# Editing a minibinder against bacterial arsenate reductase

Target, bacterial arsenate reductase: MKIYHNPKCSKSRQAKQVLDQNNINYDTHLYLDNPLSVKEIKELLTKLKLSITDIIRTKEDLWKENFKDKEFTDSQLIEIVAQNPKLLERPIIEHNDFAVVARSDEKIQEILNTY

Starting binder: DMYERFARLMIKVAKRLLAKYGGKMGPPNARRVQALIDRLEDLYRQLKAAKSEAERQRIYDQAVITRRMINRILRPFMQ

Backbone model:
């Protein structure tokens, strides 16, 4: 199991605490320090069963100032997130062929049920 | 607290999965899953009554084990 983690995000910290309390062995990926590639984002979207638009943080000033009100293909949006890792929604937890955006207890329990 | 929230979610999700896949898995497996759900409900009651962190952690660890047993029975029928 792997968590794509931002230590400055309370929801990301809470998700890690839940993994610890459930005795999960997991790796932590600090995606702001080591950004995901285009390939890695595509693989993650397949596991999430989501589109790129579902995992972009559109409330970020970076998005509003540079990308809002422009039309992009999904491939272009994936490249934007690869180049701007702050735009990736977090945390994301991945296990085998499954992944969730772990921002609710129910999503965290969903991925725990795969362990 | 987190122990009680996630123990309750274990029960809620297990009941949904039994309702969805119970017919597919057949009566013996459905009865085993129901017995394990009853175990989770008992552990949840013990958790609410527990006072110390150490006792709450031990009860929660048993709930995690019980949930994993439920998932092992369900998993072949969820594919």
């Amino acid at each position: 199991m792997k968590i794509y983690h931002n230590p400055k995000c309370s929801k990301s910290r809470q998700a890690k605490q839940v993994l610890d309390q459930n005795n999960i062995n997991y790796d932590t990926h600090l995606y702001l320090d080591n950004p995901l590639s285009v390939k890695e984002i595509k693989e993650l979207l397949t596991k999430l069963k989501l589109s790129i638009t579902d995992i972009i943080r559109t409330k970020e000033d970076l998005w509003k100032e540079n990308f809002k009100d422009k039309e992009f293909t999904d491939s272009q949006l994936i490249e934007i997130v690869a180049q701007n890792p702050k735009l990736l929604e977090r945390p994301i937890i991945e296990h085998n062929d499954f992944a969730v955006v772990a921002r609710s207890d129910e999503k965290i329990q969903e991925i725990l049920n795969t362990y | 607290d987190m122990y009680e929230r996630f123990a309750r979610l274990m029960i809620k999700v297990a009941k949904r999965l039994l309702a969805k896949y119970g017919g597919k898995m057949g009566p013996p497996n459905a009865r085993r899953v129901q017995a394990l759900i009853d175990r989770l409900e008992d552990l949840y009651r013990q958790l609410k009554a527990a006072k110390s962190e150490a006792e709450r952690q031990r009860i929660y660890d048993q709930a995690v084990i019980t949930r994993r047993m439920i998932n092992r029975i369900l998993r072949p029928f969820m594919q």

All structures here are computer models, and every effect on binding is predicted from them rather than measured.

## Round 1: Phe6 to Gln

The binder's Phe6, in helix 1, packs against target Val18, Asp105, Ile108, Gln109 and Leu112. With Gln there, predicted affinity falls sharply. No reliable binding arrangement emerges, probably because nothing in this sequence makes up for the ring's lost packing.

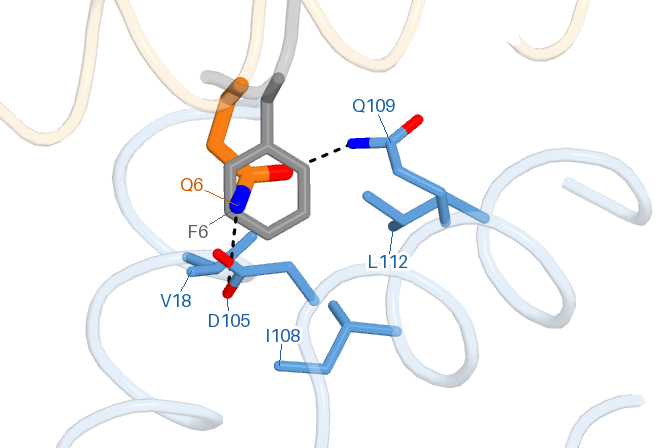
Phe6 to Gln near target Val18, Asp105 and Leu112, with the old side chain gray, the new one orange and target residues blue. The close-ups each come from a single predicted structure, whose polar contacts are dashed; the discussion ignores those that don't recur across predictions.

## Round 2: Leu9 to Pro, Tyr60 to Arg, Ile65 to Arg

Binder Leu9 rests on target Asp105, Glu106 and Gln109. In binder helix 3, Tyr60 hydrogen-bonds to target Asn22, while Ile65 has no steady contact. The variant is predicted to bind far worse, and its placement is uncertain. Proline may disrupt helix 1, though that edit is not isolated.

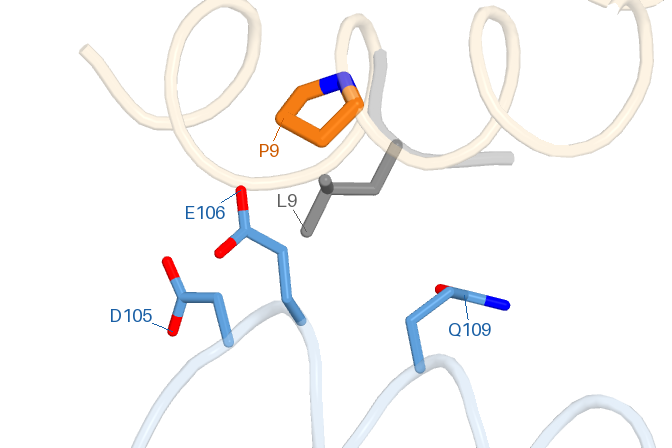
Leu9 to Pro, overlaid on the parent pose, beside target Asp105, Glu106 and Gln109.

## Round 3: Tyr3 to Phe, Phe6 to Gln, Val64 to Ile

Binder Tyr3 hydrogen-bonds to target Gln21, Phe6 covers the patch around target Val18, and Val64 grazes target Asn22. The calculation strongly disfavors this set and finds no convincing complex. Gln6 could explain this, given round 1.

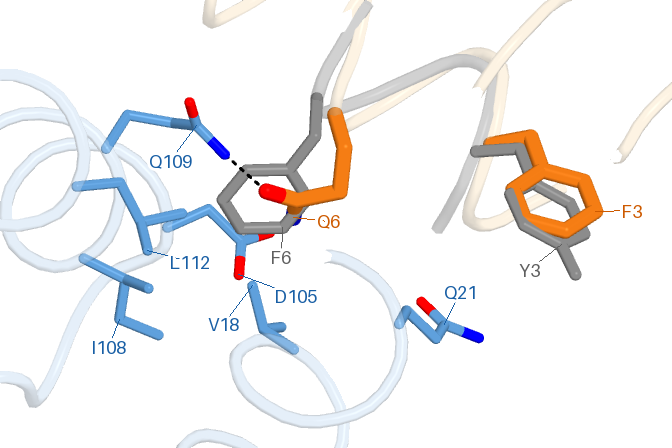
Phe6 to Gln and Tyr3 to Phe near target Val18, Gln21 and Gln109.

## Round 4: Met10 to Leu, Arg68 to Trp, Asn71 to Ser

Binder Met10 brushes target Asn22 and Gln109. Binder Arg68 and Asn71 hydrogen-bond to the target backbone at Asn22 and Asn113, respectively. Predicted binding is much weaker. The binder has no clear position, perhaps because bulky Trp and short Ser cannot reproduce those bonds.

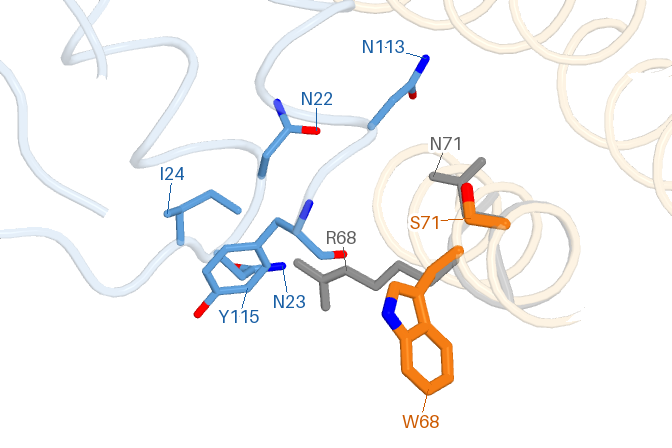
Arg68 to Trp and Asn71 to Ser, overlaid near target Asn22, Asn113 and Tyr115.

## Round 5: Arg5 to Glu, Phe6 to Pro, Tyr60 to Phe

Binder Arg5 forms a salt bridge with target Asp105, Phe6 packs beside it, and Tyr60 bonds to target Asn22. Predicted affinity is far lower, with no dependable pose. Each edit is suspect: Glu faces a like charge, Pro strains a helix, and Phe lacks a hydroxyl.

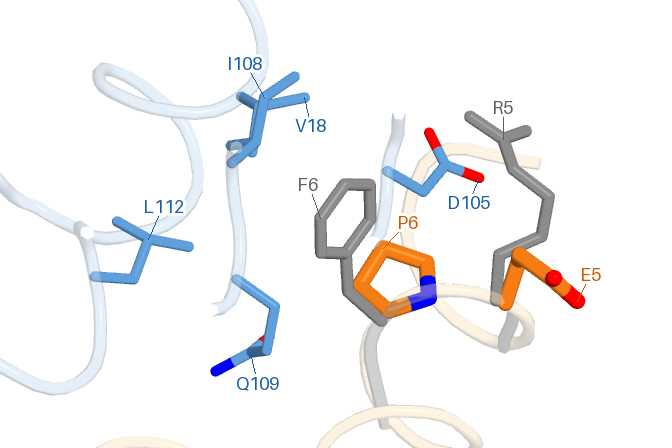
Phe6 to Pro and Arg5 to Glu, overlaid near target Val18 and Asp105.

## Round 6: Phe6 to Gln, Leu9 to Ala, Ala63 to Met

Binder Phe6 and Leu9 both lie against target Asp105 and Gln109, while binder Ala63 has no steady contact. Predicted affinity rises, and this becomes the parent sequence.

Gln6 touches target Val18 and hydrogen-bonds to Asp105 and Gln109. Binder Ala9 meets target Asp105 and Glu106, and binder Lys12 gains a salt bridge to the latter. Met63 stays off the interface. Since Gln6 alone is disfavored, context matters: the smaller Ala9 may let helix 1 settle where these polar bonds can form, although Met63 could contribute indirectly.

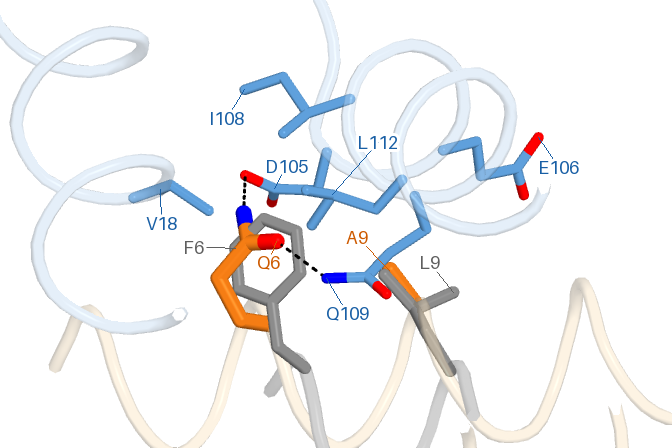
Phe6 to Gln and Leu9 to Ala beside target Asp105, Glu106 and Gln109.

## Round 7: Tyr3 to Phe, Met10 to Ala, Arg67 to Met

Binder Tyr3 touches target Gln21, Met10 touches target Gln109, and Arg67 bonds to the target backbone at Leu112. This variant is predicted to bind much worse than the new parent sequence. It cannot be placed reliably, possibly because packing and a hydrogen bond go together.

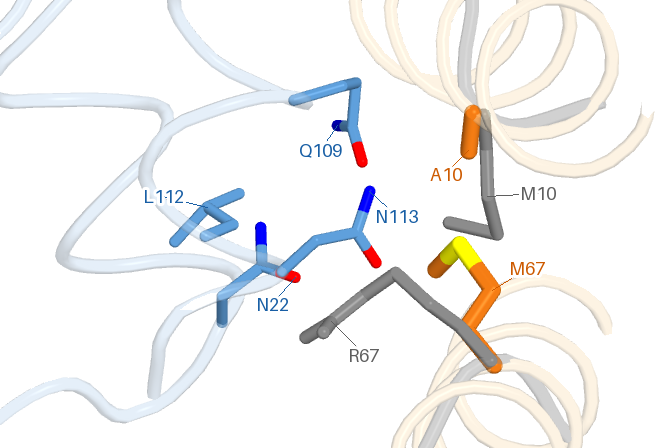
Arg67 to Met and Met10 to Ala, overlaid near target Gln109 and Leu112.

## Round 8: Gln6 to Met

Binder Gln6 hydrogen-bonds to target Asp105 and Gln109. With Met, predicted affinity is about unchanged, so Gln stays. Met6 packs against target Val18 and Gln21, and binder Tyr3 regains its bond to the latter. These gains plausibly offset the lost polar bonds.

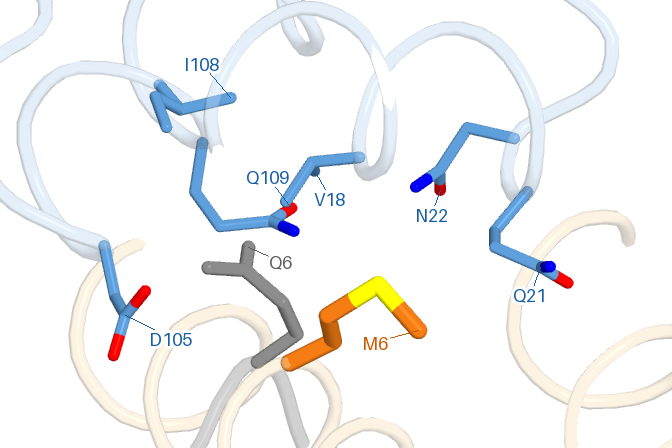
Gln6 to Met among target Val18, Gln21, Asp105 and Gln109.

## Round 9: Lys12 to Leu, Arg16 to Leu, Arg75 to Phe

Binder Lys12 pairs with target Glu106, Arg16 with target Glu106 and Glu110, and Arg75 just reaches target Tyr115. Predicted affinity falls steeply, leaving the complex undefined. Removing positive charges opposite an acidic patch is a likely cause, though Phe75 may share the blame.

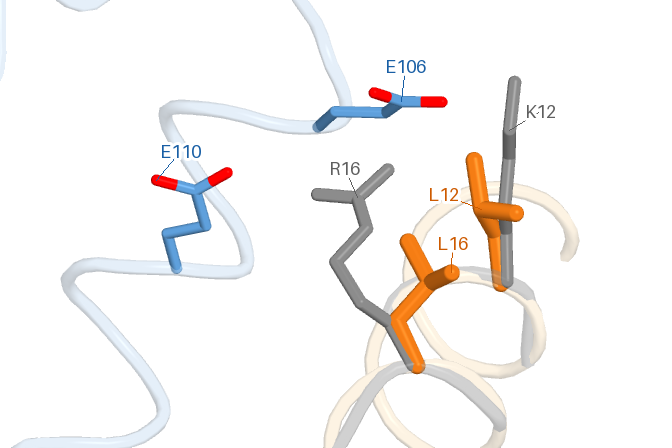
Arg16 to Leu and Lys12 to Leu, overlaid opposite target Glu106 and Glu110.

## Round 10: Arg67 to Gln

Binder Arg67, in helix 3, hydrogen-bonds to the target backbone at Leu112. The calculation favors Gln, which joins the parent sequence. Gln67 bonds to target Gln109 instead. Binder Tyr60 regains packing on target Asn22, and binder Arg68 reaches target Tyr115 and the Asn23 backbone, although contacts with target Gln14 and Asn113 are lost. The shorter amide may let helix 3 sit more snugly.

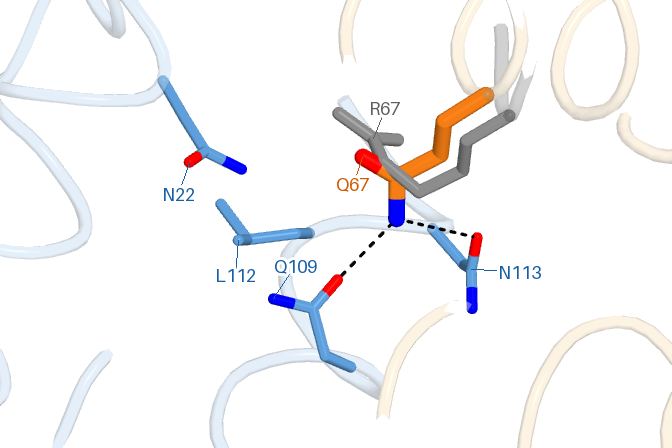
Arg67 to Gln near target Gln109 and Leu112.

## Round 11: Asn71 to Leu

Binder Asn71 now bonds to the target backbone at Leu112 and rests against Asn113. With Leu, predicted binding is far weaker. Leu71 still touches target Asn113 but cannot make the hydrogen bond, and binder Met10 and Val13 lose packing. The amide probably helps align the wider interface.

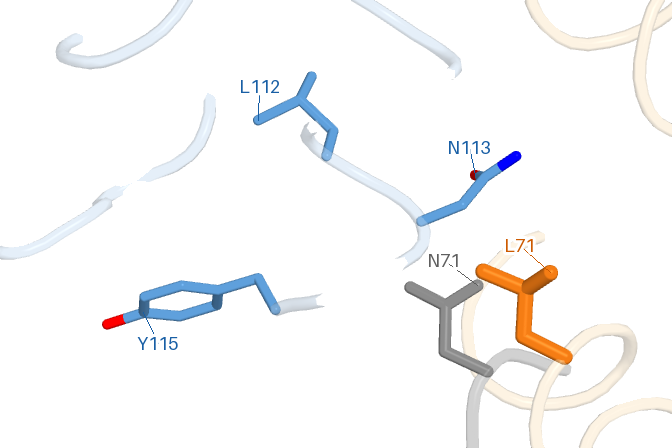
Asn71 to Leu beside target Leu112, Asn113 and Tyr115.

## Round 12: Tyr3 to Phe, Gln67 to Arg, Leu74 to Val

Binder Tyr3 skims target Gln21, Gln67 bonds to target Gln109, and Leu74 has no lasting contact. Predicted affinity is much lower. Phe3 packs against target Gln21 and Arg67 bonds to target Asn22, while binder Tyr60 and Arg68 lose their round 10 gains. That points to Arg67, without clearing the other edits.

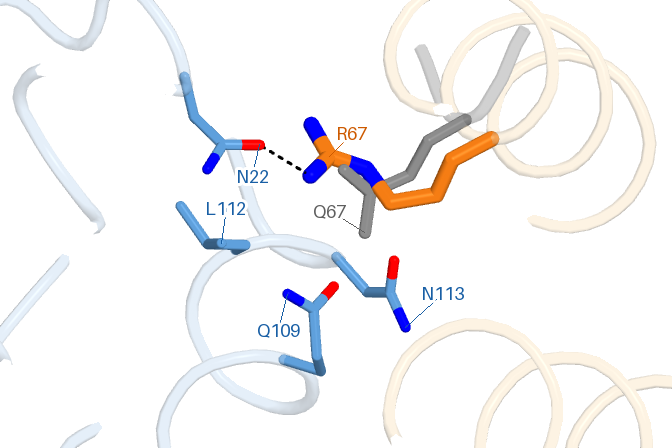
Gln67 to Arg near target Asn22 and Gln109.

## Round 13: Arg5 to Tyr, Met10 to Tyr, Asn71 to Ile

Binder Arg5 pairs with target Asp105, Met10 leans on target Gln109, and Asn71 holds the target backbone at Leu112. The combination is strongly disfavored and yields no trustworthy pose. Losing Asn71 may suffice, as in round 11, and Tyr5 also forfeits a salt bridge.

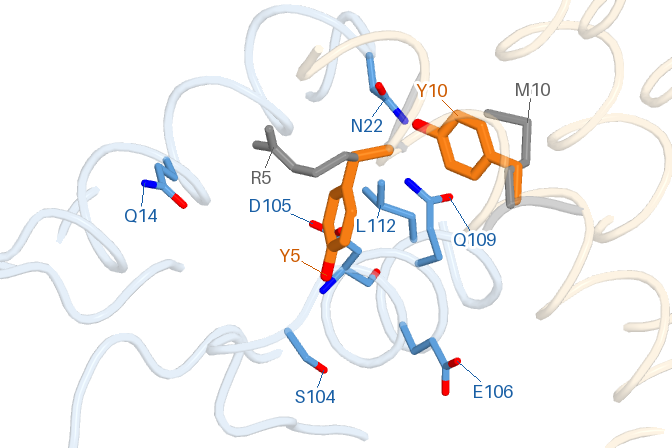
Met10 to Tyr and Arg5 to Tyr, overlaid near target Asp105 and Gln109.

## Round 14: Arg75 to Asn

Binder Arg75, late in helix 3, now hydrogen-bonds to the backbone of target Tyr115. Predicted affinity falls a long way with Asn, and the binder's placement becomes unclear. Asn probably lacks the reach and charge to hold the end of the target chain.

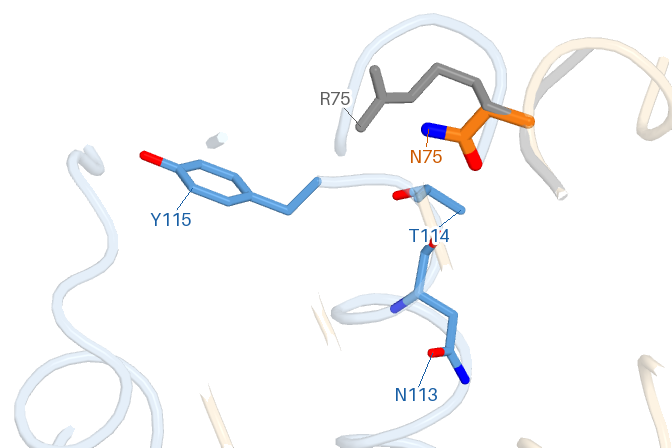
Arg75 to Asn, overlaid near target Asn113, Thr114 and Tyr115.

## Round 15: Ala9 to Arg, Lys12 to Gln, Tyr60 to Arg

Binder Ala9 and Lys12 both contact target Glu106, and Tyr60 lies against target Gln21 and Asn22. The variant is predicted to bind far worse, with no settled arrangement. Crowding at position 9, the lost salt bridge and the missing ring could all contribute.

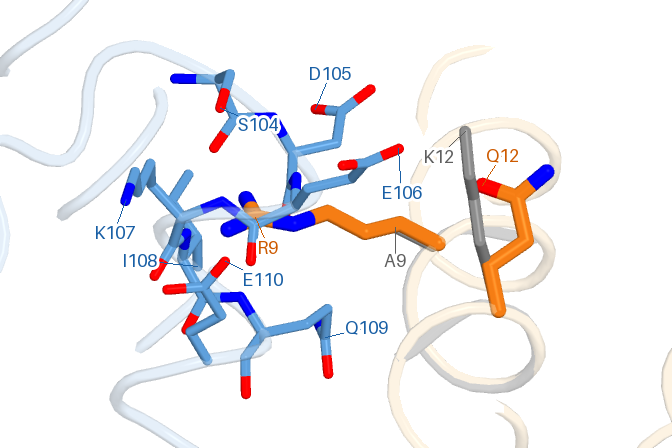
Ala9 to Arg and Lys12 to Gln, overlaid near target Asp105, Glu106 and Gln109.

## Round 16: Tyr3 to Phe, Ala7 to Gly, Asp38 to Asn

Binder Tyr3 only grazes target Gln21, while binder Ala7 and Asp38, the latter in helix 2, make no steady contact. Predicted binding is stronger, and all three edits enter the parent sequence. Phe3 packs against target Gln21, which gains a hydrogen bond with binder Gln57. Dropping the hydroxyl may ease that fit, but Phe3 also appears in disfavored sets. Contacts do not explain any effect of Gly7 or Asn38.

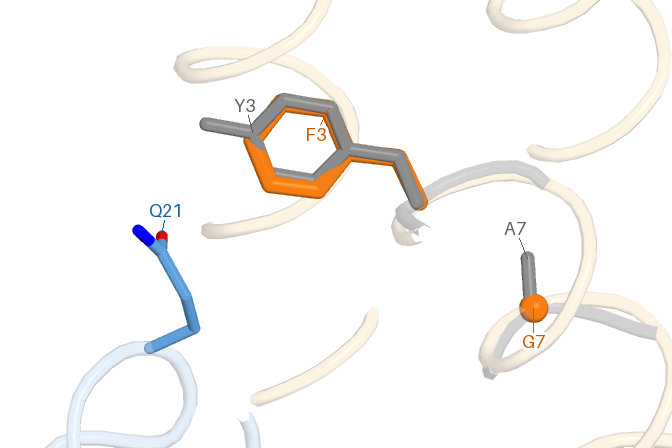
Tyr3 to Phe and Ala7 to Gly, shown with target Gln21.

## Round 17: Ala9 to Phe

Binder Ala9 nestles against target Asp105, Glu106 and Gln109. With Phe, predicted affinity is far lower, so Ala stays. No credible complex results, likely because the rigid ring is too large for this close approach.

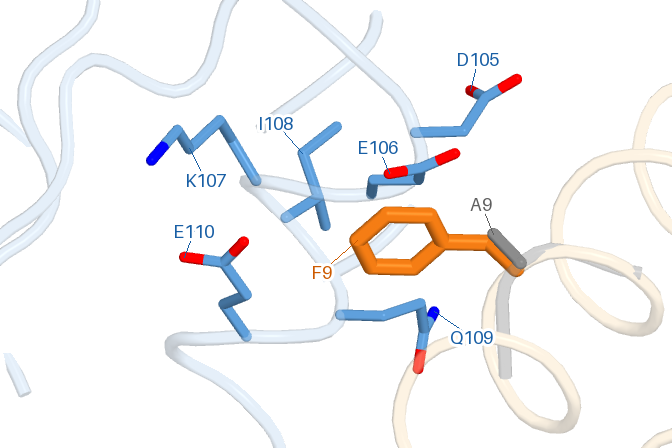
Ala9 to Phe, overlaid against target Asp105, Glu106 and Gln109.

## The final design

The best sequence comes from round 16: DMFERQGRAMIKVAKRLLAKYGGKMGPPNARRVQALINRLEDLYRQLKAAKSEAERQRIYDQMVITQRMINRILRPFMQ

It carries Tyr3 to Phe, Phe6 to Gln, Ala7 to Gly, Leu9 to Ala, Asp38 to Asn, Ala63 to Met and Arg67 to Gln. Its interface is modelled with confidence, and its predicted affinity is far higher than the starting binder's.

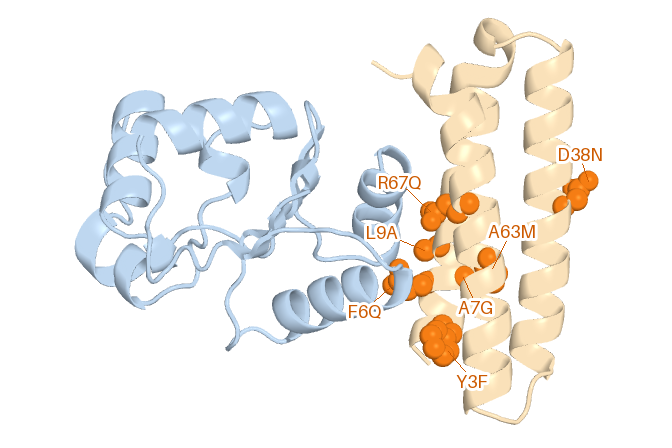
The final complex, with the target pale blue, the binder pale orange and changed side chains as orange spheres.

## What this target wants

The predictions favor a largely polar interface carried by binder helices 1 and 3. On helix 1, positive Arg5, Lys12 and Arg16 complement target Asp105, Glu106 and Glu110. Binder position 9 appears best kept small. With Ala9 and Met63 present, position 6 accepts either hydrogen-bonding Gln or nonpolar Met, while Met2, Phe3, Met10 and Val13 supply packing.

On helix 3, the predictions favor side chains that hydrogen-bond: Gln67 to target Gln109, and Asn71 and Arg75 to the target backbone at Leu112 and Tyr115. Single edits support each choice. Binder Tyr60 and Arg68 hold target Asn22, though they are tested only in combinations.

The calculations argue against proline in helix 1, bulk at position 9, loss of the positive charges facing the acidic patch, and replacements that give up the backbone bonds at positions 71 and 75.